The starting design was a 122-residue nanobody set against a gene transfer agent family protein from an unclassified Mesorhizobium.

Target sequence: MSASDKFTVAAHFGDGDKDFCLKSKTGDSLDLLRELERKFDAGIFVLFRQIYSGTYRLDVIREVIRTGLIGGGATTQEAAALIKTYFDHEPLTEHAALALEVLGAILFGKGEAVPAEFAA

Starting nanobody: QVQLQESGGGLVQAGDSLRLSCTTSGSPISLLAMGWFRQAPGEEREFGASITLSGSTNYADSVKGRFTISRDNAKNTVYLQMNSLKAEDTAVYYCAAAVLFGDLRLEAVDYWGQGTQVTVSS

Modelled complex:
Amino acid sequence: MSASDKFTVAAHFGDGDKDFCLKSKTGDSLDLLRELERKFDAGIFVLFRQIYSGTYRLDVIREVIRTGLIGGGATTQEAAALIKTYFDHEPLTEHAALALEVLGAILFGKGEAVPAEFAA
Amino acid sequence: QVQLQESGGGLVQAGDSLRLSCTTSGSPISLLAMGWFRQAPGEEREFGASITLSGSTNYADSVKGRFTISRDNAKNTVYLQMNSLKAEDTAVYYCAAAVLFGDLRLEAVDYWGQGTQVTVSS
């Protein structure tokens, strides 16, 4: 696990600090991204734009966070339990901000400027 | 159009504390990486502190342990708490924001405030 990985977001969620990454640690590194695309029948960049513009569906936010936890090292069971226990403890806009950071890290790399046309 | 308005600057004695505020309009700060930069007379603008969308913070070595950045998304405001101020902290302090996902860096800033003067006398 790389603490300075440009695709991993360290952030507080639920009961403590967690790592979020949309690259799979096992198998094909793109499998988690494909899972998101299949579930919502949409490309990763489309999901990002929906969250950024405020037109997201609730399930997108939740699934990005859950999938990010798995890529960050949680088991499927641990990620599901964290979501079940804590997701409704914060406003959706706080979760949307986290989901944006998780998607933004995989799309652009952490800390890279995003041209305005990508947010439109 | 994002607009940033700093407040809270002033003249203080070495050792004192001061809290700067930056109120943002035109976009929720929940969509922005935010930070504070400063510029002393005759010097280039330098990084002070940053806070990510998810709340992770980063600080310049010169202020680490003395300054704390925080955000209040409901008030669309970011704060810089400055403790144990020194003469070398004298500068114009600028609130900064950008659309990016991670720590805000000088070269990536999209929006600047007008700045607020902090003067620390000994």

Residues are numbered sequentially along each chain, not by an antibody scheme. Every structure here, and every gain, loss or tie, was computed rather than measured.

The nanobody lay across a largely helical surface and an adjoining loop. In CDR3, F101 nestled among target F48, L100, E101, G104, F108 and V114. Binder V99 and F101 made backbone hydrogen bonds with loop residues V114 and G111, while binder L100 and R105 also met G111. In CDR2, L53 rested on target L100, S54 hydrogen-bonded to target E101, and S56 to the backbone of target A10. L31 in CDR1 leaned on target Y52, and framework N73 hydrogen-bonded to target E94. Each mutant was built from, and compared with, the best design so far, called the reference.

Mutant L31N had higher predicted affinity than the starting reference. Leucine had only rested against target Y52. Asparagine kept that contact, hydrogen-bonded to the Y52 backbone and reached target L100, so its amide probably satisfied a polar group that leucine could not. Binder L53 and L100 also gained contacts with target E101 and E112, respectively. L31N became the reference.

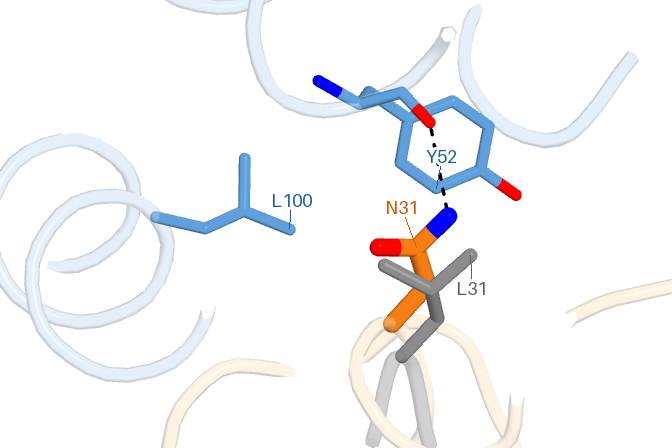
L31N beside target Y52 and L100, with the old side chain gray, the new one orange and target residues blue. Each close-up shows one of several predicted models, with close polar atoms joined by dashes; the discussion ignores those that don't recur across predictions.

Against the reference, A108L in CDR3 was predicted to lose on affinity. Alanine had made no steady contact, whereas leucine reached target A113. The contacts do not explain the loss, but they show that an added contact need not be an improvement.

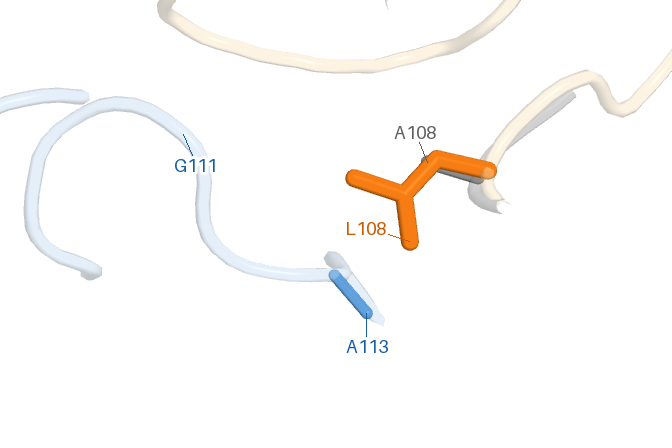
A108L near target G111 and A113.

With N31L/L100T, the modelled complex seemed more loosely bound. Restoring leucine at 31 gave up the hydrogen bond to target Y52 and the contact with target L100. In CDR3, threonine replaced packing against target G111 and E112 with hydrogen bonds to their backbone. Undoing the earlier gain could account for the loss, leaving threonine's own effect unclear.

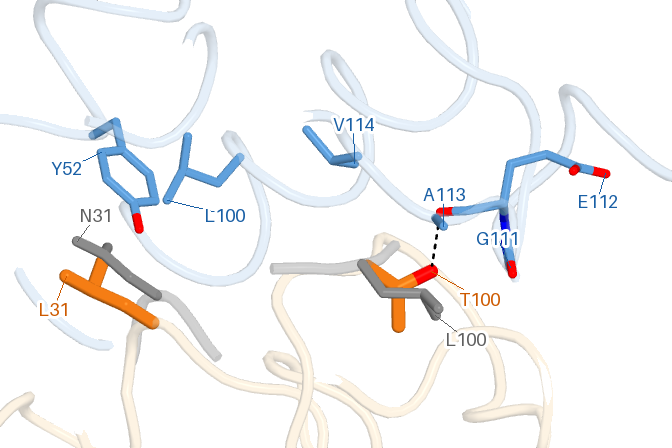
N31L/L100T with target Y52, L100 and G111 to V114.

Mutant L53M had far lower predicted affinity than the reference. Methionine touched target L100 and E101 just as leucine had, so the contacts offer no explanation. Perhaps branched leucine fitted this helix face better than a longer, more flexible chain.

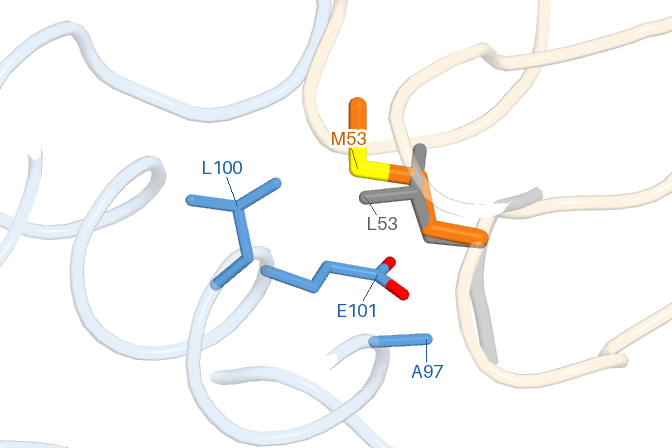
L53M against target A97, L100 and E101.

Against the reference, L100K/R105K was predicted to lose heavily. Binder L100 had lain against target G111 and E112, and R105 had hydrogen-bonded to the G111 backbone. The mutant could not be placed reliably, so its contacts are unknown. Both substitutions altered the hold on the same loop, and neither can be blamed alone.

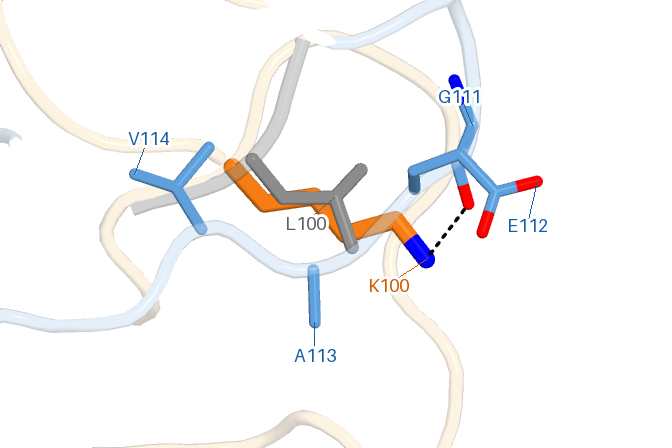
L100K beside target G111, E112, A113 and V114.

With S27G/S54A, the modelled complex seemed about as tightly bound as the reference. Binder position 27 made no steady contact either way. Alanine at 54 lost serine's side-chain hydrogen bond to target E101 but kept the backbone bond and the contact with target L98. Binder T52 and L53 formed new hydrogen bonds to E101, which may have compensated. The reference was retained.

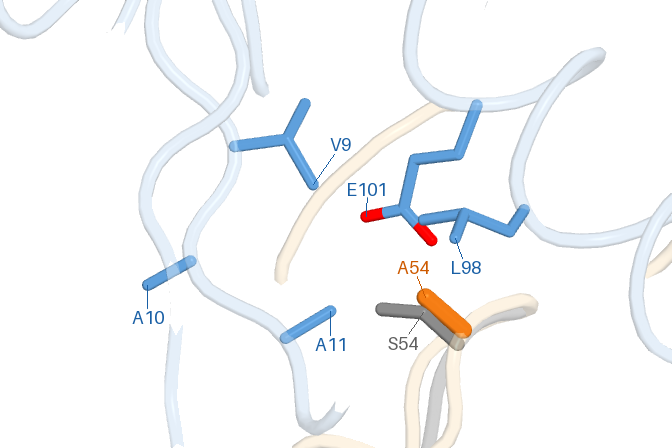
S54A near target A10, L98 and E101.

Mutant L53N/F101L had far lower predicted affinity, and no trustworthy binding pose emerged. It made the binder residue resting on target L100 polar and shrank the ring lodged among target F48, G104 and F108. Either change could have weakened the nonpolar center of the interface.

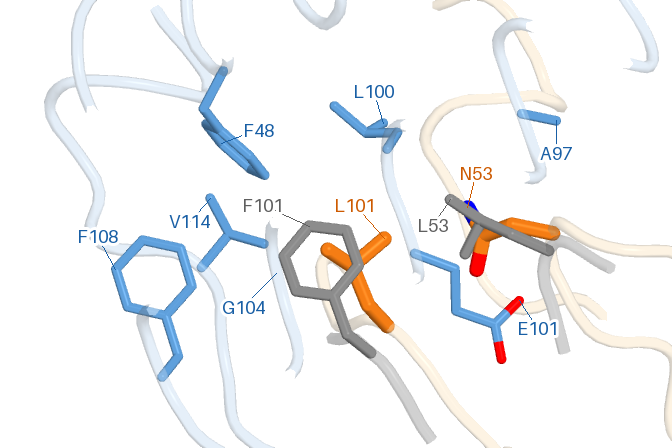
L53N/F101L with target F48, L100, E101, G104 and F108.

Against the reference, T52R/F101M was predicted to lose by a wide margin. Threonine had only grazed target E101, whereas arginine formed a salt bridge with it, and framework R71 gained another with target E94. Methionine kept target F48, G104 and V114 and added a backbone bond to E112, but lost L100, E101 and F108. The new charge pairs apparently could not make up for a less completely filled pocket.

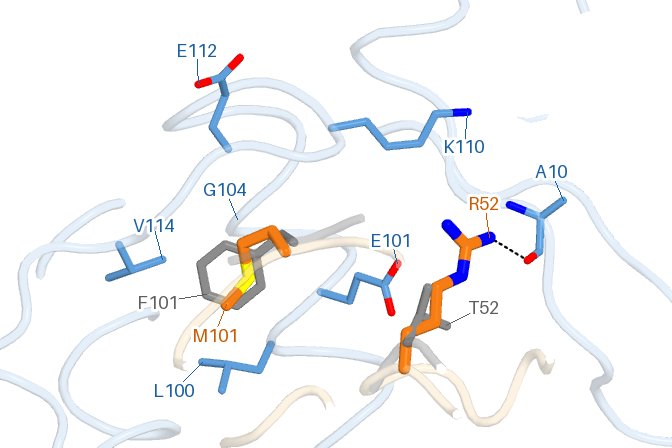
T52R/F101M with target A10, L100, E101, G104 and V114.

With L100K/F101L, the complex seemed far more loosely bound in the prediction, and its arrangement was uncertain. Binder L100 had lain along the target loop, with F101 filling the pocket next to it. Each substitution had already appeared in a heavily losing pair, but neither was tested alone.

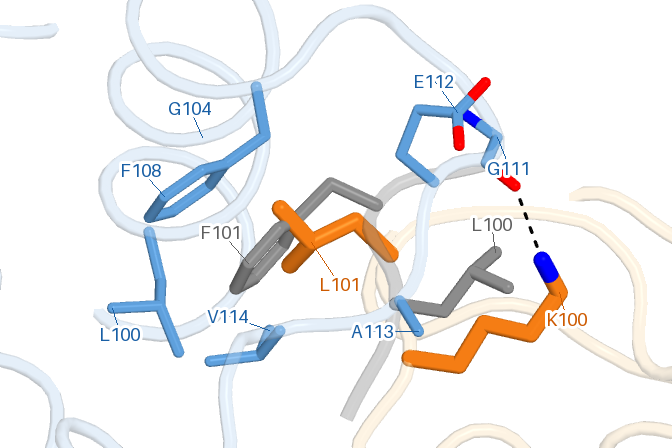
L100K/F101L near target G104, F108, G111 and E112.

Mutant F101W had far lower predicted affinity and could not be positioned with confidence. This single substitution showed that being aromatic was not enough. Phenylalanine had sat against target G104, where the absence of a side chain leaves room for a ring, and tryptophan's larger double ring probably exceeded that space.

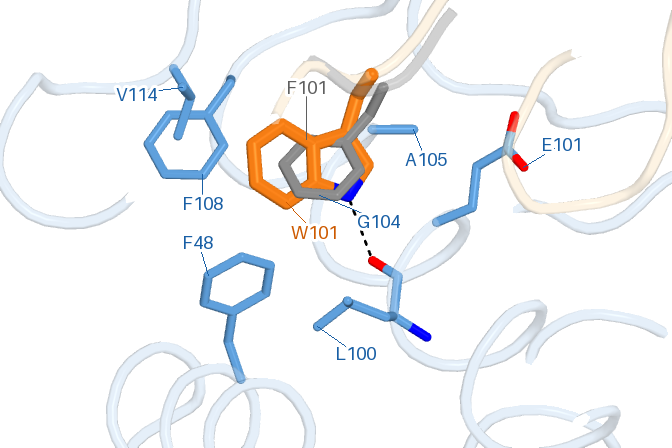
F101W among target F48, L100, G104, F108 and V114.

Against the reference, S30T/T52R was predicted to win on affinity. Serine had only brushed target A97, whereas threonine, with its extra methyl group, settled against it. Arginine again formed a salt bridge with target E101 and now also hydrogen-bonded to the backbone of target A10. The bridge from binder R71 to target E94 returned, and binder L53 gained a backbone bond to E101. Charge pairing plausibly helped, though S30T may share the credit. The result also pointed to F101M as the likelier culprit in the earlier T52R pair. Both substitutions entered the reference.

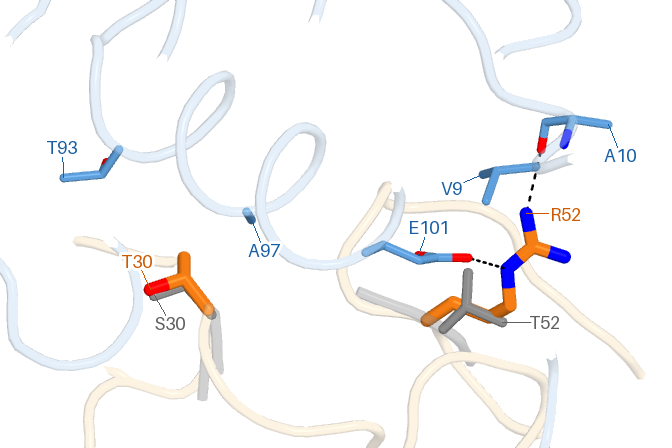
S30T/T52R with target A10, A97 and E101.

With R105F/D110G, the modelled complex seemed far more loosely bound, with no dependable pose. Binder R105 had donated a hydrogen bond to the backbone of target G111, which a phenyl ring cannot do. Binder D110 had scarcely met target V114, but glycine there might have loosened CDR3.

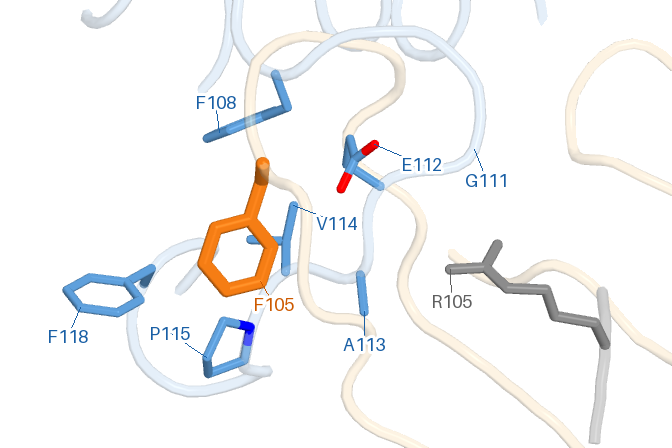
R105F laid onto the earlier design's pose, beside target F108, G111 and E112.

Mutant R52N/S54E had far lower predicted affinity, and its placement was unresolved. Binder R52 and S54 had both engaged target E101. The substitutions removed the positive partner of that glutamate and introduced a negative charge nearby, so lost attraction and added repulsion are both plausible causes.

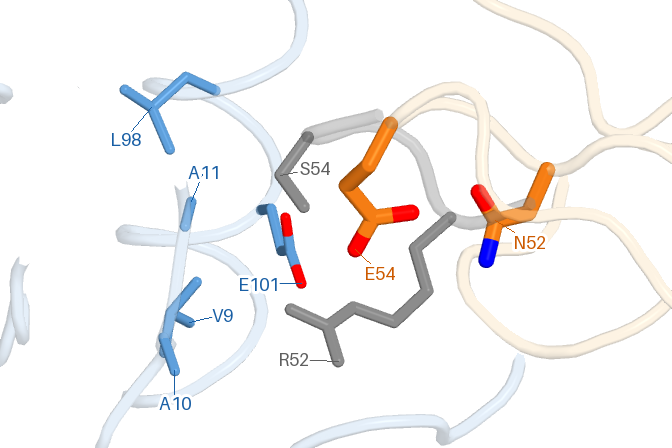
R52N/S54E near target A10, L98 and E101.

Against the reference, L100T/A108L was predicted to win on affinity. Leucine at 100 had lain against target G111, E112 and A113, and threonine instead hydrogen-bonded to the E112 backbone. Leucine at 108 covered target G111 and A113, where alanine had hardly reached. Binder N31 regained contact with target L100, while F101 lost its backbone bond to G111.

Both substitutions had appeared in losing mutants. Here L108 may have taken over the packing that T100 gave up, although the reference had also changed since those tests. The pair was carried forward.

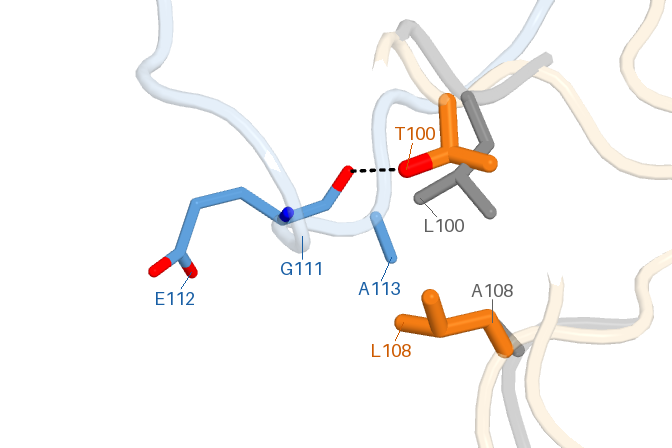
L100T/A108L along target G111, E112 and A113.

With L53Y, the modelled complex seemed more loosely bound. Tyrosine still touched target A97, L100 and E101, but the backbone hydrogen bond from position 53 to E101 disappeared. Binder N31 lost target L100, though F101 recovered its bond to G111. The bulkier ring may have nudged CDR2 and its neighbors out of place.

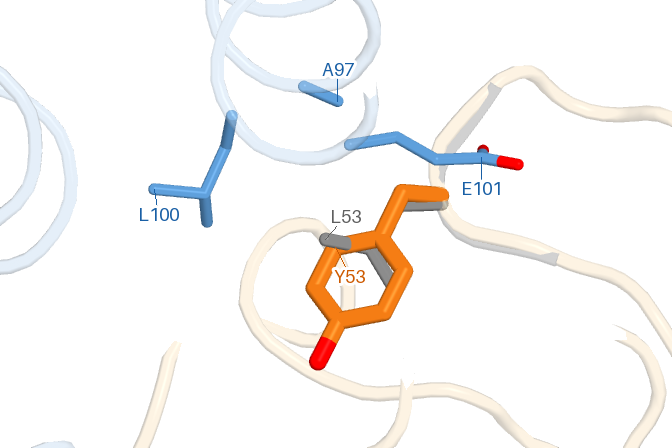
L53Y against target A97, L100 and E101.

Mutant N31M had far lower predicted affinity than the reference. Methionine still rested on target Y52 but lost the backbone hydrogen bond and target L100, and binder L53 no longer packed against target E101. Like leucine, it lacked the amide that appeared to suit this site.

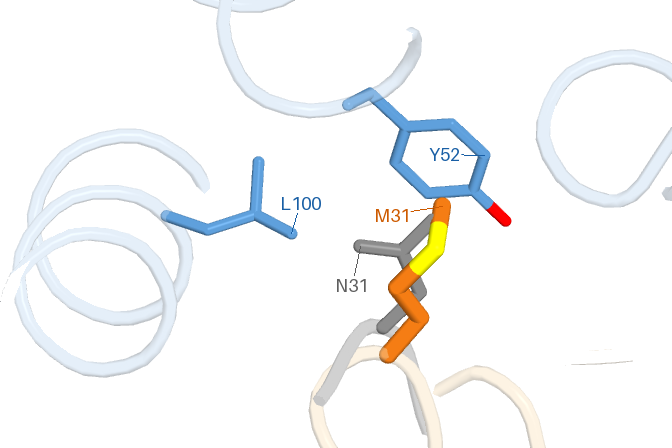
N31M beside target Y52 and L100.

The best design overall was S30T/L31N/T52R/L100T/A108L, with a confidently modelled interface and far higher predicted affinity than the start.

Final nanobody: QVQLQESGGGLVQAGDSLRLSCTTSGSPITNLAMGWFRQAPGEEREFGASIRLSGSTNYADSVKGRFTISRDNAKNTVYLQMNSLKAEDTAVYYCAAAVTFGDLRLELVDYWGQGTQVTVSS

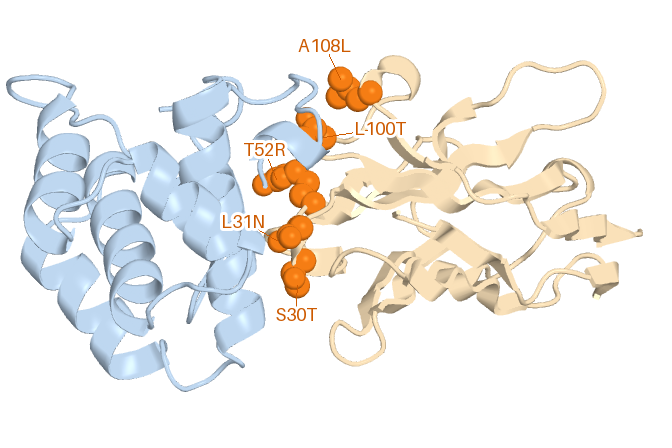
The final complex, with the target pale blue, the binder pale orange and side chains that differ from the start as orange spheres.

For this target, the predictions favored a closely fitted nonpolar center ringed by polar contacts. The center called for phenylalanine at binder 101, among target F48, L100, G104, F108 and V114, and leucine at binder 53 against the helix. Around it, they favored asparagine at 31 for the backbone of target Y52, and arginine at 52 for target E101, accompanied by threonine at 30. Binder R71 and N73 engaged target E94, while the hydroxyl of S54 appeared dispensable in the one background tested. Along the target loop, the preferred design kept V99 and R105 for backbone hydrogen bonds and combined T100 with L108.

The predictions disfavored tryptophan at binder 101, methionine or tyrosine at 53, and leucine or methionine at 31. Smaller residues at 101, lysine at 100, replacements of R105 and an acid at 54 also look best avoided, although each was tested only alongside another substitution.